# Fitting a nanobody to human ACOT12

How can a binder cover exposed hydrophobic side chains while satisfying the charged groups around them? This site on human acetyl-coenzyme A thioesterase (ACOT12) poses that problem: a strand carries tryptophan and valines among acidic residues, beside a helix bearing both kinds of charge.

Target sequence: CIHWDISKQASLSDSNVEALKKLAAKRGWEVTSTVEKIKIYTLEEHDVLSVWVEKHVGSPAHLAYRLLSDFTKRPLWDPHFVSCEVIDWVSEDDQLYHITCPILNDDKPKDLVVLVSRRKPLKDGNTYTVAVKSVILPSVPPSPQYIRSEIICAGFLIHAIDSNSCIVSYFNHMSASILPYFAGNLGGWSKSIEETAASCIQFLENPPDD

Starting nanobody (VHH) sequence: QVQLVESGGGLVQAGGSLRLSCAASGRTFSSYAMAWFRRAPGKEREFVAAISWRGGSTFYTDSVKGRFTISRDHAKNTVSLQMNSLRPEDTAVYYCAAQTYKSYYRDEEEYDYWGQGTRVTVSA

Structure prediction before any mutation:
């Protein structure tokens, strides 16, 4: 886990984005589920399980990017998030968030402190990036109410197809500490991922009025 | 309730300077991120500058970068906008705004509290 250091913010933000792009570019992703608009891939490396959820969305890529970059709206569609609050604006495209999650099989809910780094495509590109990584922020230490958890590398890559549609790919590089939890509940986990992906599509195609 | 009151507007010649100030009253000034927006005659209100609630980050629209500086004073509960090298196109009513716990600093919809505005006129 990376300690937050404001003097190195640009380097940490670029590293966050690069880690996500590296994860997406790995070889060995295997399809484990295909339904209508949703394809789920997994990648097993030593003691790590990574997930890639590919969604076909009938919404312009720039709107999907705007909605998915705003983690305060994440609880509207993702049941794994109870609250997402901005701790601080770090740069034009980088924010620190405190995130709380529902109780699963533990006595306490989990929380996260993360850096969210967002990037629009370069002049000739068609890919938007929203990268997420846990950081250690001394001003927001773990509290007794929550189990402080860690995201190693997660986020969205959003590829424009045409003016009204895009492919939204979600990636999550899970730590070895959560693998036993998921291994015992794999079938139900895949169905939960599909339902979450469907909710994401519905949210992006029918956004709240703002 | 947080109340915001702007001051420092006026008439100035092109190339001149003005300093706008926004006094915040009410609880917990340090809990708010602060911004300046402006509305030119016949145009929609647009983002000018923002400062994070801890004061460590500042943001500017492209047309004012290098000329305008946003700052905040936690002891006085104020936010200021130093405007240098003013141009006729900077003529507008300037509004101070405050928000909590939102991610988008450029979007006026994200701001919960607004001042009444102070007029700045830059003559050719």

All structures and effects here are a model's predictions, plausible but untested by experiment. Numbering is sequential along each chain and follows no antibody scheme. The starting design, which has no reliable binding pose, is the first running best.

## 1. Y104F

What happens when binder Y104, in CDR3, loses its hydroxyl?

Result: Y104F leaves predicted binding unchanged and poor. Neither version settles convincingly on the target, so there are no contacts to compare. The edit is dropped.

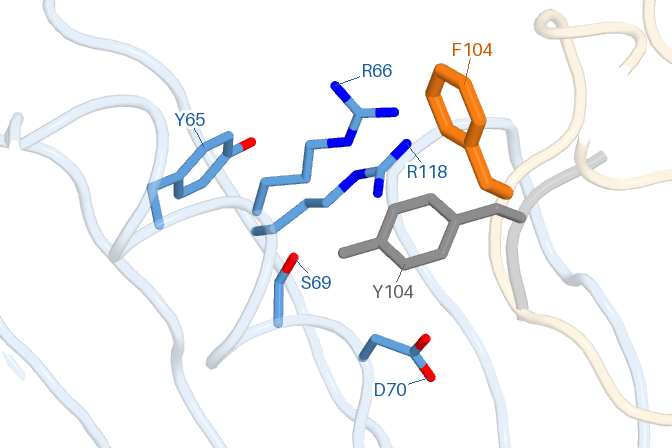
Y104F near target Y65, R66, S69, D70 and R118, with the old side chain gray, the new one orange and target residues blue. Only one of the repeated predictions is pictured each time, with dashes for its possible hydrogen bonds; the text counts only contacts that most of the models share.

## 2. G56S

What does a small polar side chain do at binder position 56, in CDR2?

Result: With G56S, predicted binding is just as poor. The pose remains uncertain, and the starting design stays.

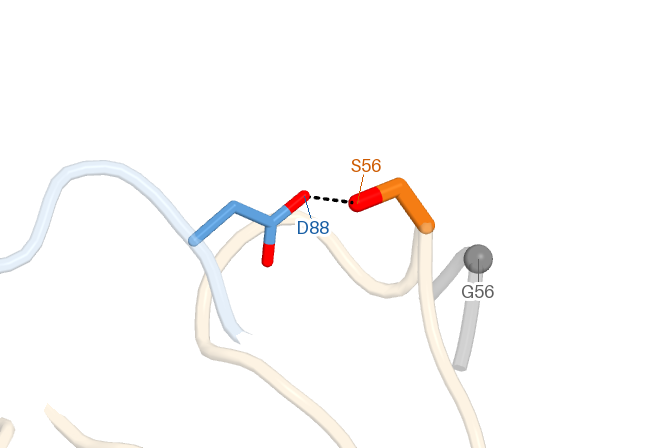
G56S beside target D88.

## 3. Y101R

How does arginine compare with tyrosine at binder position 101, in CDR3?

Result: Y101R is expected to enhance affinity greatly. A credible pose appears, although R101 only grazes target T72 and V86. Positive charge may suit this acidic neighborhood, but such light contacts do not explain the size of the gain. This variant becomes the running best.

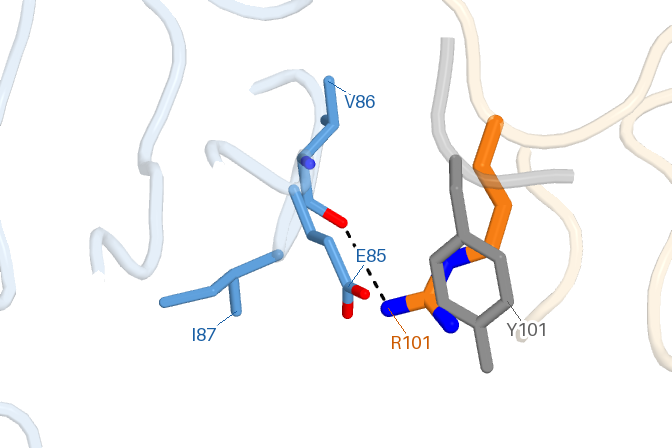
Y101R with target E85, V86 and I87.

## 4. R27F and D107S

What follows from removing two binder charges, in CDR1 and CDR3?

Result: The R27F, D107S variant is predicted to bind far more weakly. Binder D107 had formed a salt bridge with target R66, while binder R27 had no stable contact; now the pose itself is unreliable. The lost bridge is the likelier cause, though the edits are not separated. Both are dropped.

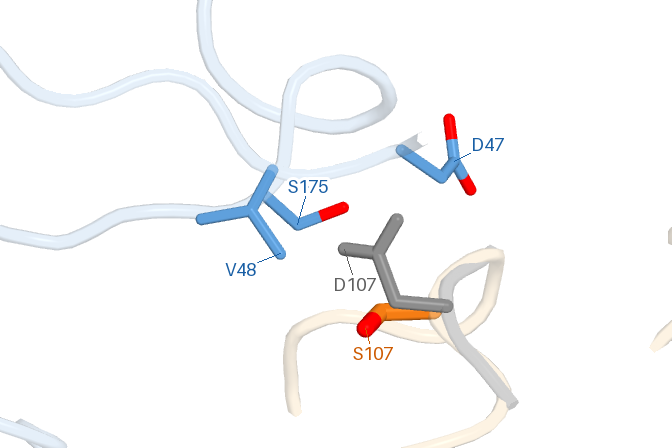
D107S, with the old binder laid onto the new pose, near target D47, V48 and S175.

## 5. T100P and D107Y

What if the binder's CDR3 takes a proline and an aromatic ring?

Result: T100P with D107Y improves predicted binding. Binder Y107 lies against target R66, replacing the salt bridge with packing, a common arrangement for tyrosine and arginine. Binder position 100 makes no lasting contact either way, though proline may stiffen the loop. The credit belongs to the pair, and both join the running best.

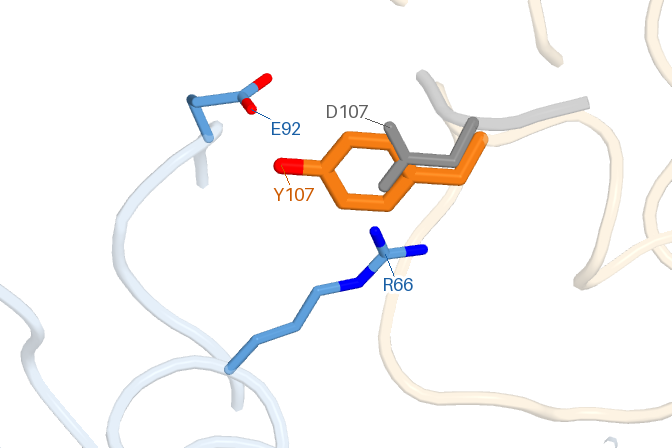
D107Y with target R66 and E92.

## 6. Q99M

How does methionine fare in place of binder Q99, in CDR3?

Result: Q99M is expected to reduce affinity. Both side chains rest against target W89, but other contacts shift. Binder R54 gains a salt bridge to target D88, while binder F59 leaves target V90 and binder S103 loses its hydrogen bond to target D70. Glutamine may hold the loops in a better arrangement, and it stays.

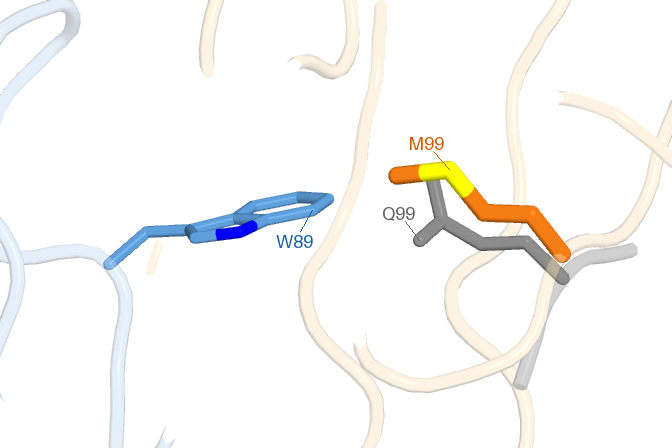
Q99M beside target W89.

## 7. R27F, S31D and Q99M

Do two CDR1 edits change how that methionine fares?

Result: R27F, S31D and Q99M together reduce predicted binding. Neither CDR1 position engages the target before or after, and binder M99 keeps the contact with target W89. The same contacts with target V90 and D70 disappear, which points toward methionine. None of these edits is kept.

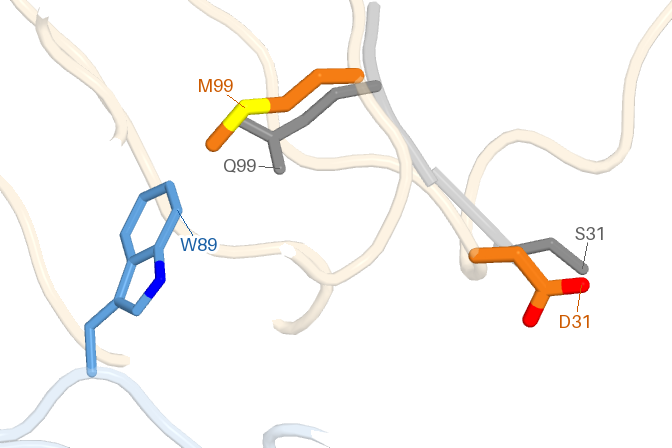
Q99M and S31D with target W89.

## 8. R101L

What does a hydrophobic leucine do at binder position 101?

Result: R101L is expected to reduce affinity sharply. Leucine packs against target V86 and W89, a closer engagement than arginine's, but binder W53 loses its packing on target V86, D88 and W89. Leucine may compete with that CDR2 tryptophan for one patch, and new hydrogen bonds elsewhere do not compensate. Arginine stays.

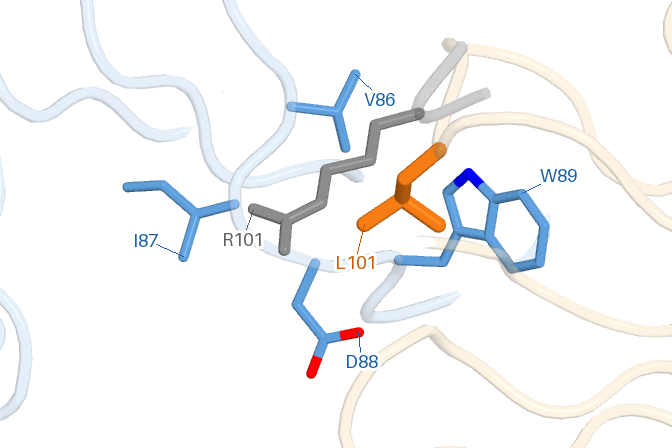
R101L with target V86, I87, D88 and W89.

## 9. P100T and R101Y

What happens when two binder CDR3 positions return to their starting residues?

Result: With P100T and R101Y, predicted binding is greatly reduced. Binder position 100 still has no steady partner. Binder Y101 settles on target V86 and W89, and binder W53 loses the same three contacts. The parallel with leucine suggests competition again, though losing proline may contribute. The running best stands.

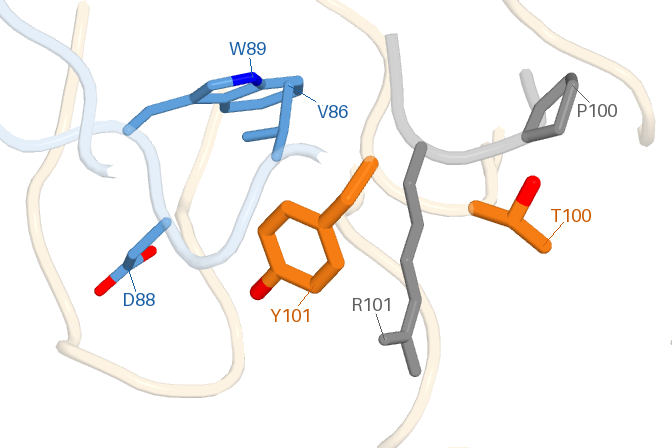
R101Y and P100T with target V86, D88 and W89.

## 10. R27F, A50T and S52N

How do two slightly larger CDR2 side chains fare alongside phenylalanine in CDR1?

Result: The R27F, A50T, S52N variant is predicted to bind more tightly. Binder A50 and S52 only brushed the target; T50 and N52 both pack against target W89, and the asparagine hydrogen-bonds to target D88. Binder position 27 still makes no stable contact. A closer CDR2 fit is a plausible reason, but no edit is isolated. All three enter the running best.

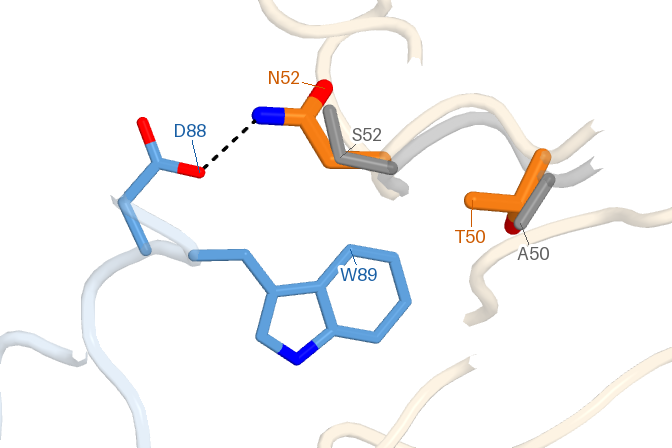
S52N and A50T with target D88 and W89.

## 11. S31D and Q99M

How do these CDR1 and CDR3 edits behave beside the altered CDR2?

Result: S31D with Q99M reduces predicted binding. Binder position 31 stays out of contact, and methionine meets target W89 as glutamine did. As in the earlier methionine variants, binder F59 and S103 lose their respective contacts with target V90 and D70. Both edits are dropped.

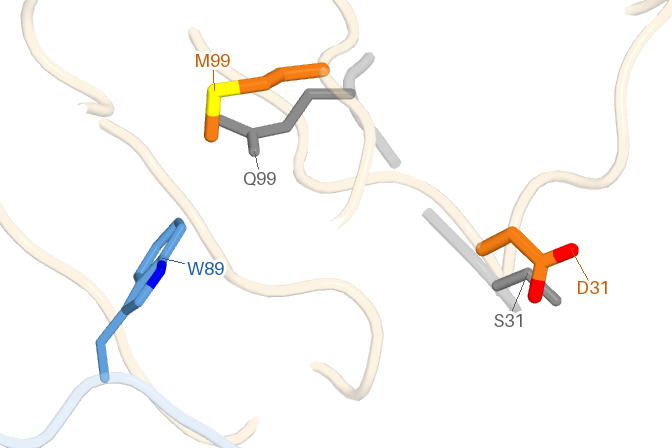
Q99M and S31D shown with target W89.

## 12. G56S

What does serine at binder position 56 do now that there is a defined pose?

Result: G56S leaves predicted binding about the same. Glycine made no consistent contact, and serine merely skims target D88, suggesting a peripheral position. The running best keeps glycine.

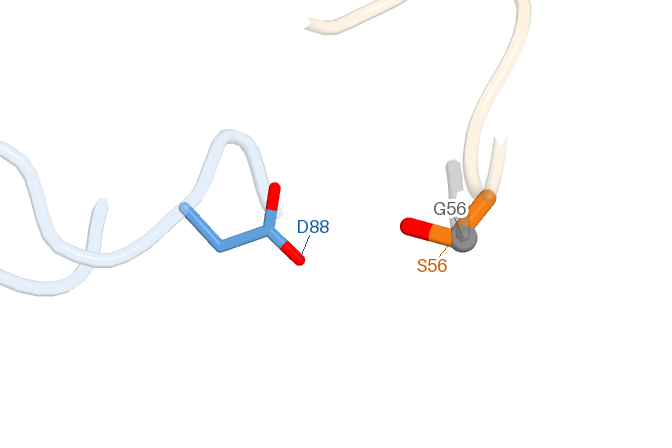
G56S next to target D88.

## 13. S57N

What if an amide replaces the hydroxyl of binder S57, in CDR2?

Result: Predicted binding is essentially unchanged by S57N. Asparagine preserves the hydrogen bond to target D88 and adds one to the backbone of target W89. However, the backbone of binder S103 loses its bond to that tryptophan, perhaps canceling the gain. Serine stays.

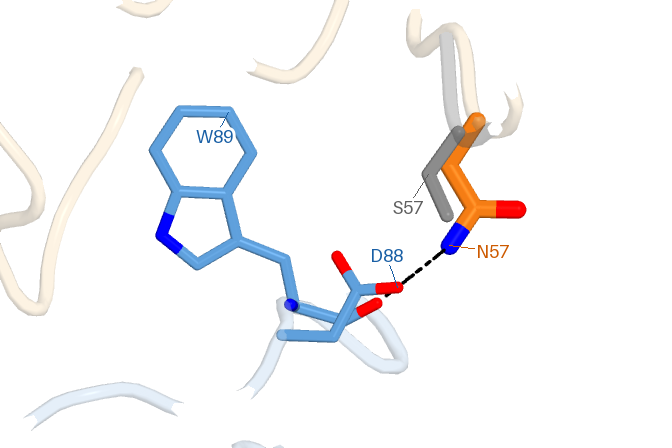
S57N with target D88 and W89.

## 14. S57H

How does a histidine ring fare at the same position?

Result: The S57H variant is predicted to bind more weakly. Histidine bonds to the backbone of target W89 but gives up target D88, which both serine and asparagine reach. That loss, together with lost contacts at target V90 and E92, may explain the decline. The edit is dropped.

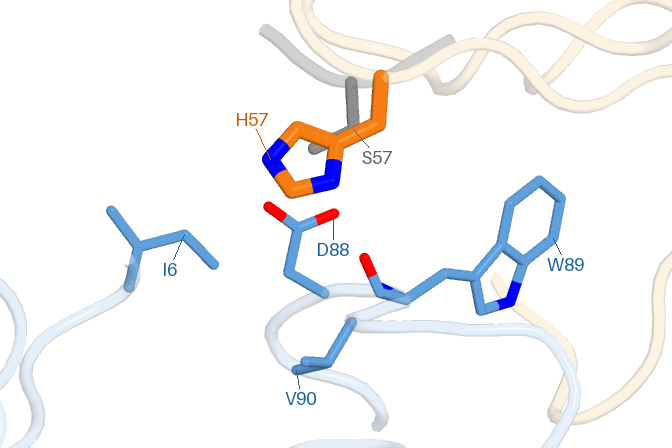
S57H with target I6, D88, W89 and V90.

## The overall best design

The best design comes from variant 10 and carries R27F, A50T, S52N, T100P, Y101R and D107Y. It is predicted to bind far more tightly than the start, with moderate confidence in the modelled interface.

Final sequence: QVQLVESGGGLVQAGGSLRLSCAASGFTFSSYAMAWFRRAPGKEREFVATINWRGGSTFYTDSVKGRFTISRDHAKNTVSLQMNSLRPEDTAVYYCAAQPRKSYYRYEEEYDYWGQGTRVTVSA

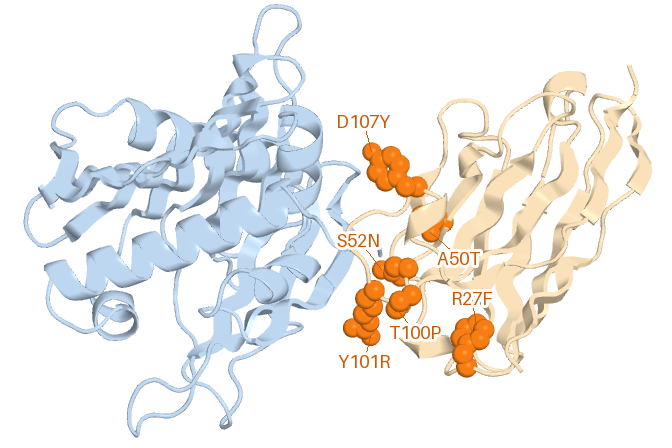
The final complex, with the target pale blue, the binder pale orange and side chains that differ from the start as orange spheres.

## What this target wants

The predictions favor surrounding target W89 with a mix of aromatic binder residues (W53, F59, Y105) and small or polar ones (A33, T50, N52, Q99). The acidic rim takes hydrogen-bond donors and positive charges: binder N52, R54 and S57 meet target D88, binder R106 pairs with target E92, and binder S103 bonds to target D70. Target R66 takes aromatic packing from binder Y104 and Y107 and salt bridges from binder E109 and E110.

On the binder, the predictions favor arginine at 101, glutamine at 99, and serine or asparagine at 57. Proline at 100, tyrosine at 107, threonine at 50 and asparagine at 52 are supported only as parts of combined edits. The predictions argue against leucine or tyrosine at 101, which appear to displace binder W53, and against methionine at 99, histidine at 57 and probably serine at 107.